Reshaping a minibinder against a bacterial metallopeptidase

The target is a bacterial metallopeptidase family protein: MNRTGFEKLVDQAIRELPREFRKKLSNVVVMVEASPSDELLDELEVPPGDTLFGLYEGTPLTERGFESPLYPDRIRIFQDPIEEECENEDEIKEEIKTTIVHEVAHFFGLDDDYLETLGY

The starting binder has 63 residues: QTLDYEVVAEDPDEFLAQVFEAAVEAGLEARRRGRPYTVRAKRLPRREGGRRMFVARLRLTPQ

Co-folded model of the target and the binder:
């Protein structure tokens, strides 16, 4: 599908997430790209012939708290790899949700407040 | 120096549970080391014998 159609599915997937996950996205930029570049795949040590559905890059908050960072956290979603693995729009939306939830899950594990609720 | 975690599962609910467990483990280790890390989390496609696998990798690199 075209980029605009895919971006609408991303927006829909985000709105369908539980509130606690959506709250974590309020300070995160979600970006859509066609596919990961070969340079990015090499940097991330992804084997030749493999690809990515998504990538999160951020800094743990364990010592700095919520200072004004120079770069916001980002989730990058790769359209072509996802569409190649999926047969229809319903599957594409489910994969987008899985990818976003996975990226947001790592943010929970690095959140001091969340760890305290678990007794850590 | 670099911390690496990988999750592989056949079931999406099991996958997500394991992802949260790995994220907690990574966060606790980063706190124990007491220094900032750059976090990269990758969601990867994989099929084994035609079955869809759920794969994720988390890498923490010291700043």
């Amino acid at each position: 599908m075209n980029r605009t159609g895919f971006e609408k599915l991303v927006d829909q997937a985000i709105r369908e997430l539980p509130r606690e996950f959506r709250k974590k996205l309020s300070n995160v930029v979600v970006m859509v790209e066609a596919s990961p570049s070969d340079e990015l795949l090499d940097e991330l040590e992804v084997p030749p012939g493999d690809t990515l559905f998504g990538l999160y890059e951020g800094t743990p908050l364990t010592e700095r708290g919520f200072e004004s960072p120079l770069y916001p956290d980002r989730i990058r979603i790769f359209q072509d790899p996802i569409e190649e693995e999926c047969e229809n729009e319903d599957e594409i939306k489910e994969e987008i949700k899985t990818t976003i939830v996975h990226e947001v899950a790592h943010f929970f594990g690095l959140d001091d407040d969340y760890l305290e609720t678990l007794g850590y | 120096q670099t911390l690496d975690y990988e999750v592989v599962a056949e079931d999406p609910d099991e996958f997500l549970a394991q992802v949260f467990e790995a994220a907690v483990e990574a966060g606790l280790e980063a706190r124990r080391r007491g220094r900032p890390y750059t976090v990269r989390a990758k969601r990867l496609p994989r099929r084994e014998g035609g079955r869809r696998m759920f794969v994720a990798r988390l890498r923490l690199t010291p700043q």

The binder's helix lies against a mostly helical target surface that includes His102, Ala105, His106 and Leu115. Its second strand pairs, backbone to backbone, with the target strand running from Phe53 to Gly58, and several binder arginines reach acidic residues around the site.

All structures here, and every gain, loss or tie, are computed estimates rather than measurements. Each round makes swaps in the baseline, the best design so far. Swapped residues always belong to the binder, and the partners they touch to the target.

Round 1 combines Ala30Leu and Arg31Asn in the helix. Ala30 has no stable partner, while Arg31 rests on Thr62 and Leu115 and forms a salt bridge with Asp112. The pair is predicted to weaken binding. The variant cannot be placed reliably, so the lost charge is only a possible cause.

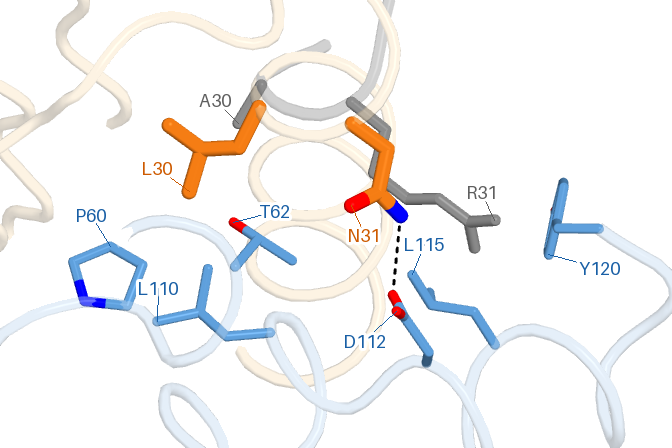
Ala30Leu and Arg31Asn near target Thr62, Asp112 and Leu115, with old side chains gray, new ones orange and target residues blue. Throughout, dashed lines are the polar contacts of just the one model drawn; the text follows the consensus of the predictions, so the two can differ.

Round 2 tries Ala23Leu and Gly27Val, also in the helix. Ala23 sits against His106, and Gly27 grazes Gly109, Leu110 and Leu115. The result is inferior by the score, with no dependable bound structure. Larger side chains may hold the helix off the target.

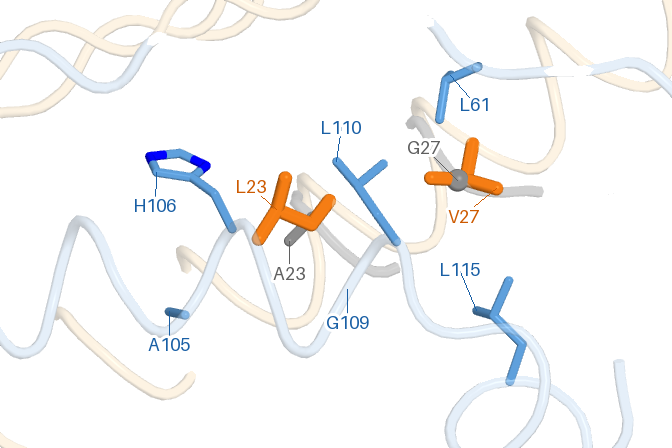
Ala23Leu and Gly27Val beside target His106, Gly109 and Leu110.

Round 3 pairs Ala23Leu, facing His106, with Arg47Lys, at a second-strand arginine that bridges to Glu85. Predicted binding weakens sharply, and the binder's position is uncertain. Since lysine keeps the charge, crowding at 23 is a natural suspect, though lysine's shorter reach could matter too.

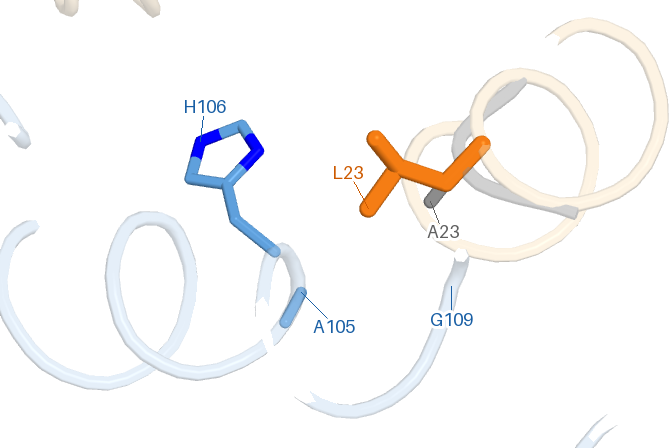
Ala23Leu with target Ala105, His106 and Gly109.

Round 4 introduces Phe15Asp and Arg59Glu. Phe15, in the helix, lies on Thr98 and His102, and Arg59, in the third strand, pairs with Glu45. By the score this variant is far inferior. Its contacts are unresolved, but it plausibly suffers from losing an aromatic surface and setting one glutamate near another.

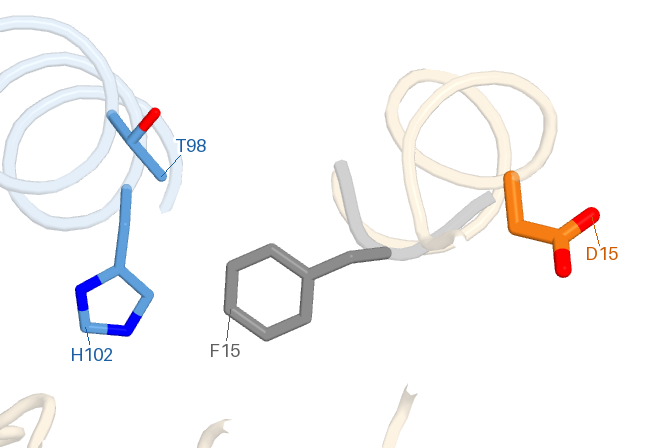
Phe15Asp, overlaid on the baseline's pose, with target Thr98 and His102.

Round 5 makes Ala23Tyr and Gly27Ala, revisiting the small residues by target His106 and Gly109. These swaps are expected to weaken binding. No trustworthy arrangement emerges, and again a shortage of room under the helix is a reasonable guess.

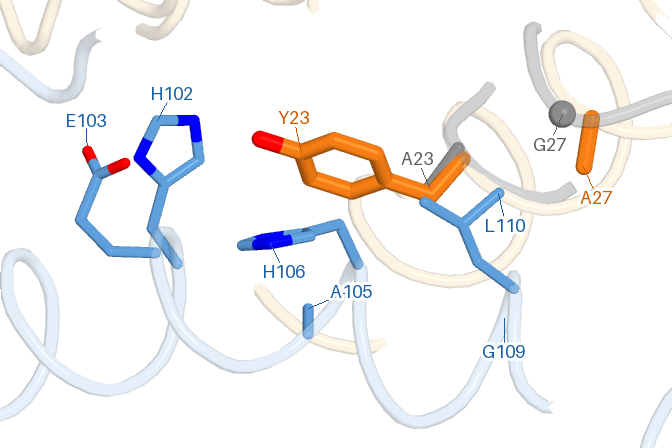
Ala23Tyr and Gly27Ala near target His102, His106 and Gly109.

Round 6 brings Arg43Leu and Arg57Ile. In the second strand, Arg43 makes backbone hydrogen bonds with Phe53 and Gly54, touches Phe53 and Thr99, and bridges to Glu95. Arg57, in the third, has no regular partner. The design is far inferior by the score and finds no convincing placement. Leucine may surrender the salt bridge without covering enough surface in return.

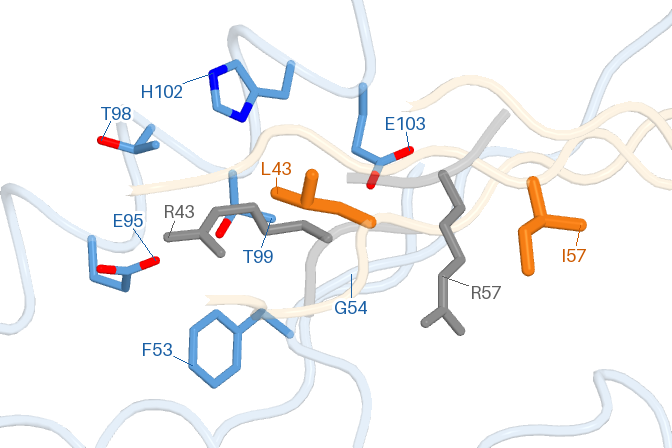
Arg43Leu and Arg57Ile with target Phe53, Glu95 and Thr99.

Round 7 tests Ala23Gln at the His106 contact and Arg47Met at the Glu85 salt bridge. A large weakening of binding is predicted. There is no reliable complex to inspect, but added bulk at 23 and lost charge at 47 could both contribute.

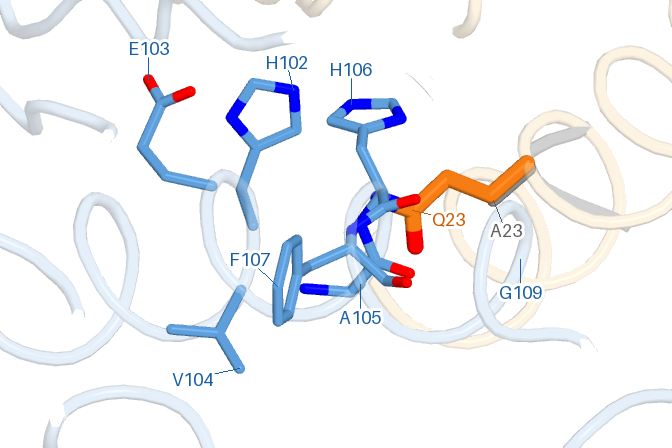
Ala23Gln, overlaid on the baseline's pose, near target Ala105, His106 and Gly109.

Round 8 changes the second strand with Arg40Lys and Pro45Lys. Arg40 bridges to Glu43 and Glu57 and touches target Leu44, while Pro45 rests against Thr51, Leu52, Phe53 and Glu85. Predicted binding is about unchanged, so the starting design remains the baseline. Lys40 keeps only Glu57. Lys45 touches Phe53, bridges to Glu95 and offers a backbone hydrogen bond to Thr51, so gains may offset losses.

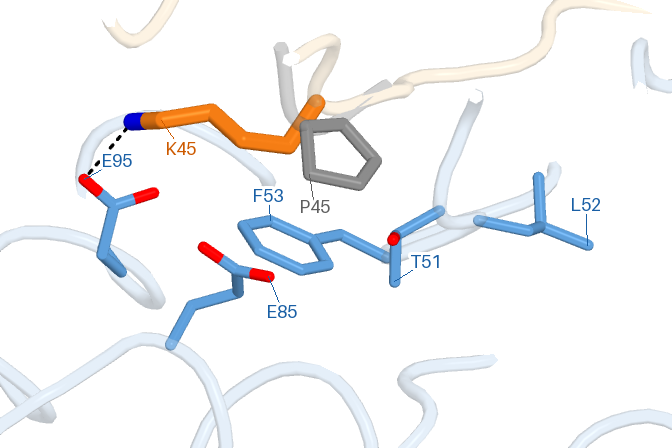
Pro45Lys with target Thr51, Phe53 and Glu95.

Round 9 applies Lys42Glu and Phe54His. Lys42, in the second strand, lies along target Leu44 and Leu52 and hydrogen bonds to the former's backbone. Phe54, in the third, touches Thr98. The variant comes out roughly level by the score and is not kept. Glu42 retains only Leu44 and His54 has no lasting contact, suggesting that the lost interactions matter little or are compensated elsewhere.

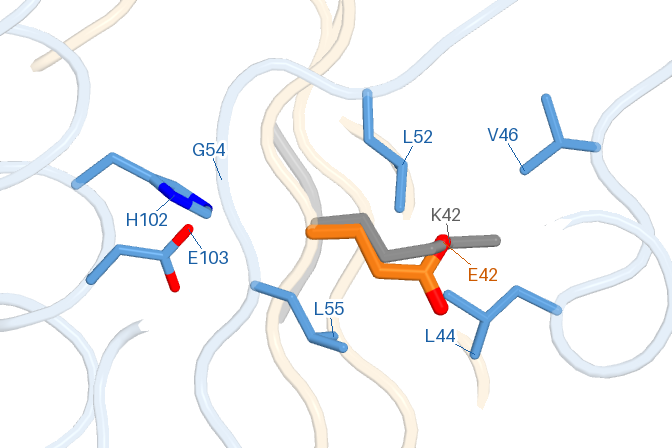
Lys42Glu beside target Leu44, Val46 and Leu52.

Round 10 joins Glu25Ala, at a helix position without a steady partner, to Pro45Met, at the proline against Thr51, Leu52, Phe53 and Glu85. This is predicted to strengthen binding greatly and becomes the baseline. Ala25 stays unengaged, while Met45 touches Thr51, Phe53 and Glu85 and bonds to the Thr51 backbone. Unlike proline, methionine has a backbone NH to extend the strand pairing. Lysine made that bond too, however, so methionine's packing or the accompanying swaps probably matter as well.

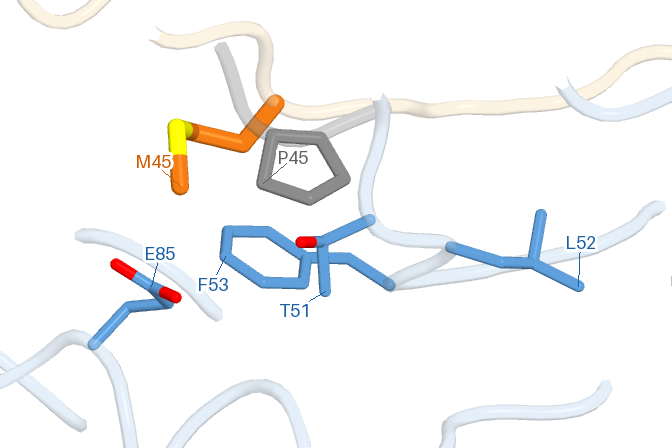
Pro45Met with target Thr51, Leu52, Phe53 and Glu85.

Round 11 tries Phe15Thr and Ala41His. Phe15 covers Thr98 and His102, while Ala41 pairs with the Tyr56 backbone and nestles against Tyr56 and His106. The outcome is inferior by the score. Thr15 hydrogen bonds to His102, and His41 keeps the backbone pairing but turns to His102 and Glu103. The new polar contacts seem a poor trade for the original packing.

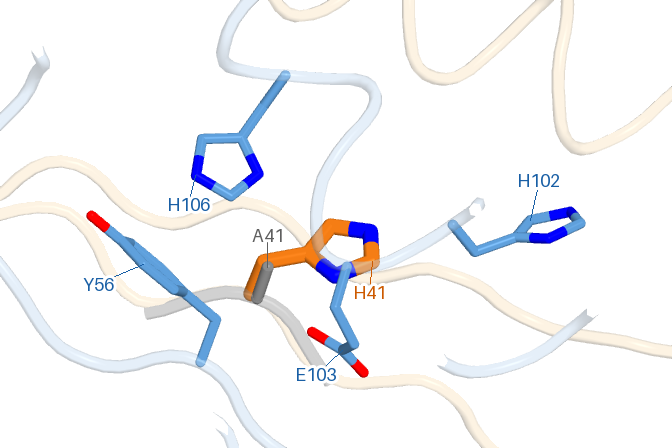
Ala41His among target Tyr56, His102, Glu103 and His106.

Round 12 makes Arg43Val and Met45Lys. Arg43 bridges to Glu95 and touches Phe53, Gly54, Thr99 and His102, and Met45 meets Thr51, Phe53 and Glu85. Binding is predicted to weaken. The backbone pairing survives and Lys45 takes over Glu95, but Val43 leans only on Thr99 and Glu103. Valine may be too short for this space.

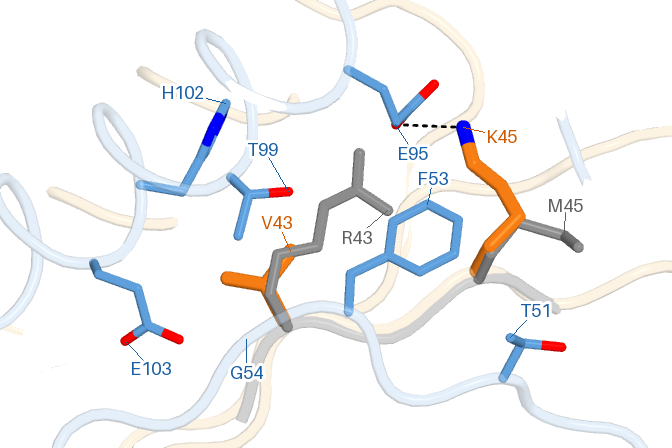
Arg43Val and Met45Lys with target Thr51, Phe53, Glu95 and Thr99.

Round 13 uses Lys42Asn, by target Leu44 and Leu52, and Phe54Tyr, by Thr98. There is essentially no predicted change, and the baseline stands. Asn42 still touches both leucines and Tyr54 keeps Thr98, a further sign that these positions are tolerant.

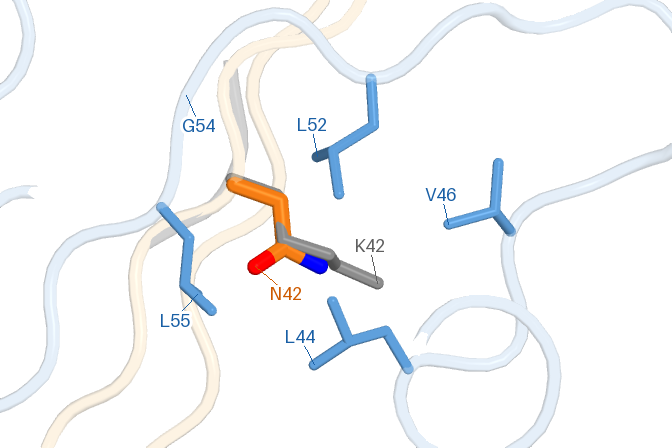
Lys42Asn near target Leu44, Val46 and Leu52.

Round 14 combines Phe20Met and Lys42Ala. From the helix, Phe20 contacts Phe21, Ala105 and Phe108, while Lys42 lies on target Leu44 and Leu52. Superior by the score, this design becomes the baseline. Met20 keeps Ala105 and Phe108 and exchanges Phe21 for Tyr114, whereas Ala42 only skims the target. Flexible methionine may fit better, or the lysine may have been a burden. The contacts do not settle which.

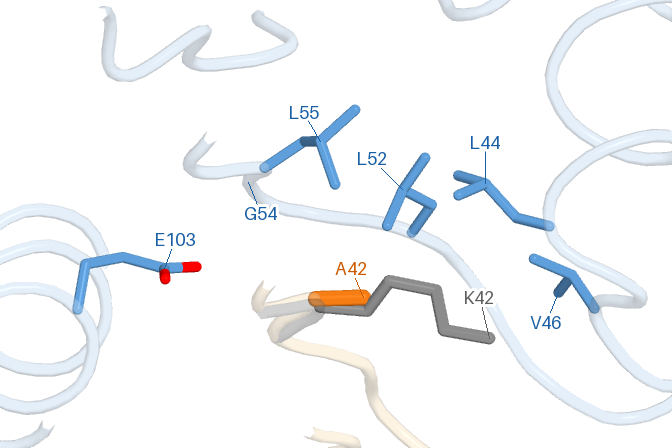
Lys42Ala with target Leu44, Leu52, Gly54 and Leu55.

Round 15 puts Thr38Pro and Arg43Phe into the second strand. Thr38 just brushes Gly58, and Arg43 touches Phe53 and Thr99 and bridges to Glu95. Together they are predicted to weaken binding. Phe43 keeps the backbone bonds and spreads over Phe53, Thr98, Thr99 and His102, while Pro38 remains peripheral. The ring may not repay the lost salt bridge, or proline may strain the strand.

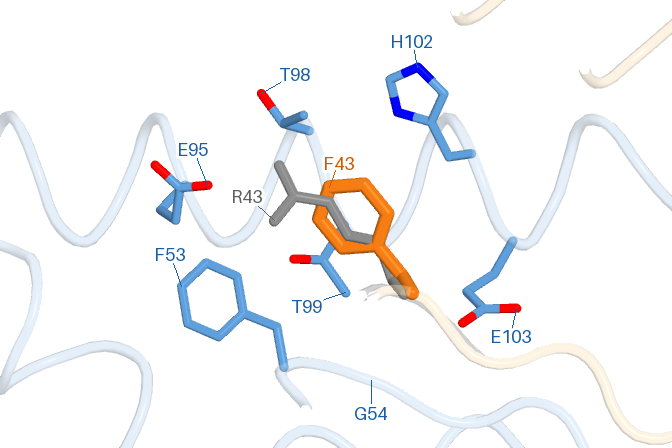
Arg43Phe among target Phe53, Glu95, Thr98, Thr99 and His102.

Round 16 tries Thr38Ala and Arg43Tyr, replacing the same threonine near Gly58 and arginine paired with Glu95. Predicted binding strengthens, and both swaps enter the baseline. Ala38 hardly meets the target, and Tyr43 has the same partners as Phe43, so those contacts do not explain the difference. Avoiding proline, adding a hydroxyl, or both could be responsible.

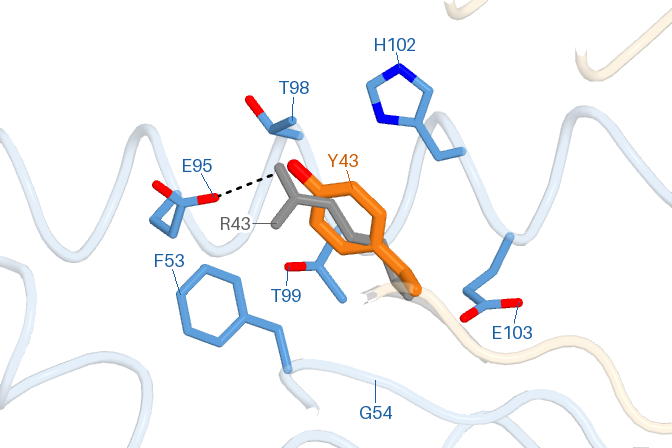
Arg43Tyr among target Phe53, Glu95, Thr98, Thr99 and His102.

Round 17 alters the third strand with Leu58Ile and Arg59Gly. Leu58 rests on His106, and Arg59 bridges to Glu45. The score rates the variant inferior. Ile58 scarcely reaches His106 and Gly59 has no firm contact, so looser packing, lost charge and a floppier strand are all candidate causes.

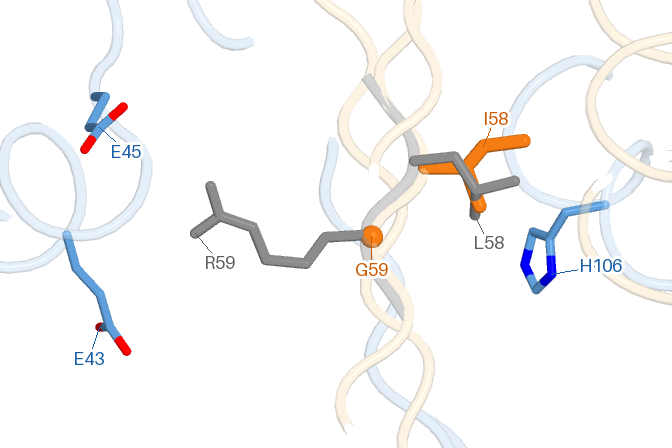
Leu58Ile and Arg59Gly with target Glu43, Glu45 and His106.

Round 18 makes Ala23Gln and Ala26Trp in the helix. Ala23 now sits against His106 and Gly109, and Ala26 lightly meets Leu110. Binding is predicted to weaken greatly. Gln23 keeps only His106, Trp26 finds no stable partner, and binder Val19, Val24 and Leu28 lose their respective contacts with His106, Gly109 and Leu115. The added bulk probably shifts the helix.

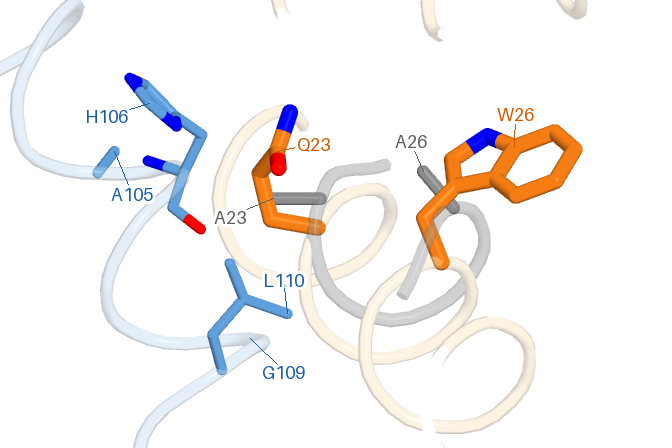
Ala23Gln and Ala26Trp near target His106, Gly109 and Leu110.

The best design comes from round 16 and carries Phe20Met, Glu25Ala, Thr38Ala, Lys42Ala, Arg43Tyr and Pro45Met. It is far superior to the start by the score, and its interface is modelled with confidence.

Its sequence is: QTLDYEVVAEDPDEFLAQVMEAAVAAGLEARRRGRPYAVRAAYLMRREGGRRMFVARLRLTPQ

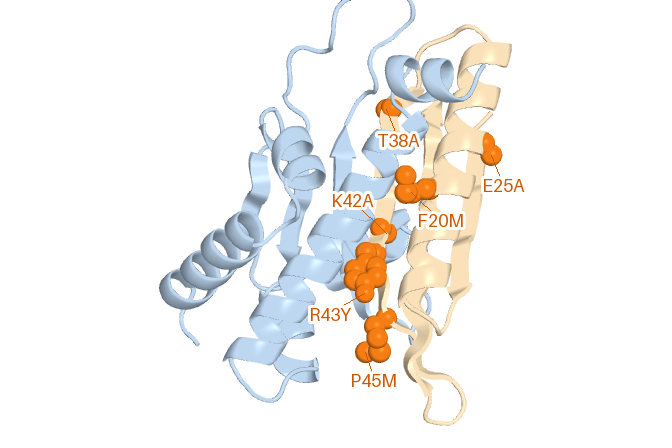
The final complex, with the target pale blue, the binder pale orange and side chains that differ from the start as orange spheres.

Against this target, the predictions favor a strand whose backbone pairs through binder positions 39, 41, 43 and 45. They prefer a small alanine at 41, tyrosine at 43 spanning target Phe53 and His102, and methionine at 45 bonding to target Thr51. In the helix, they favor nonpolar side chains at 15, 16, 19, 20, 24 and 28, with small ones at 23 and 27. Binder Leu58 adds cover for target His106, and arginines at 40, 46, 47, 52 and 59 meet the acidic rim. Positions 42 and 54 appear more forgiving.

Because the swaps came in pairs, individual preferences remain inferences. The most consistent is to avoid enlarging binder Ala23. The predictions also lean against small polar residues at 15, proline at 38, leucine or valine at 43, and removing the positive charge at 31 or 59.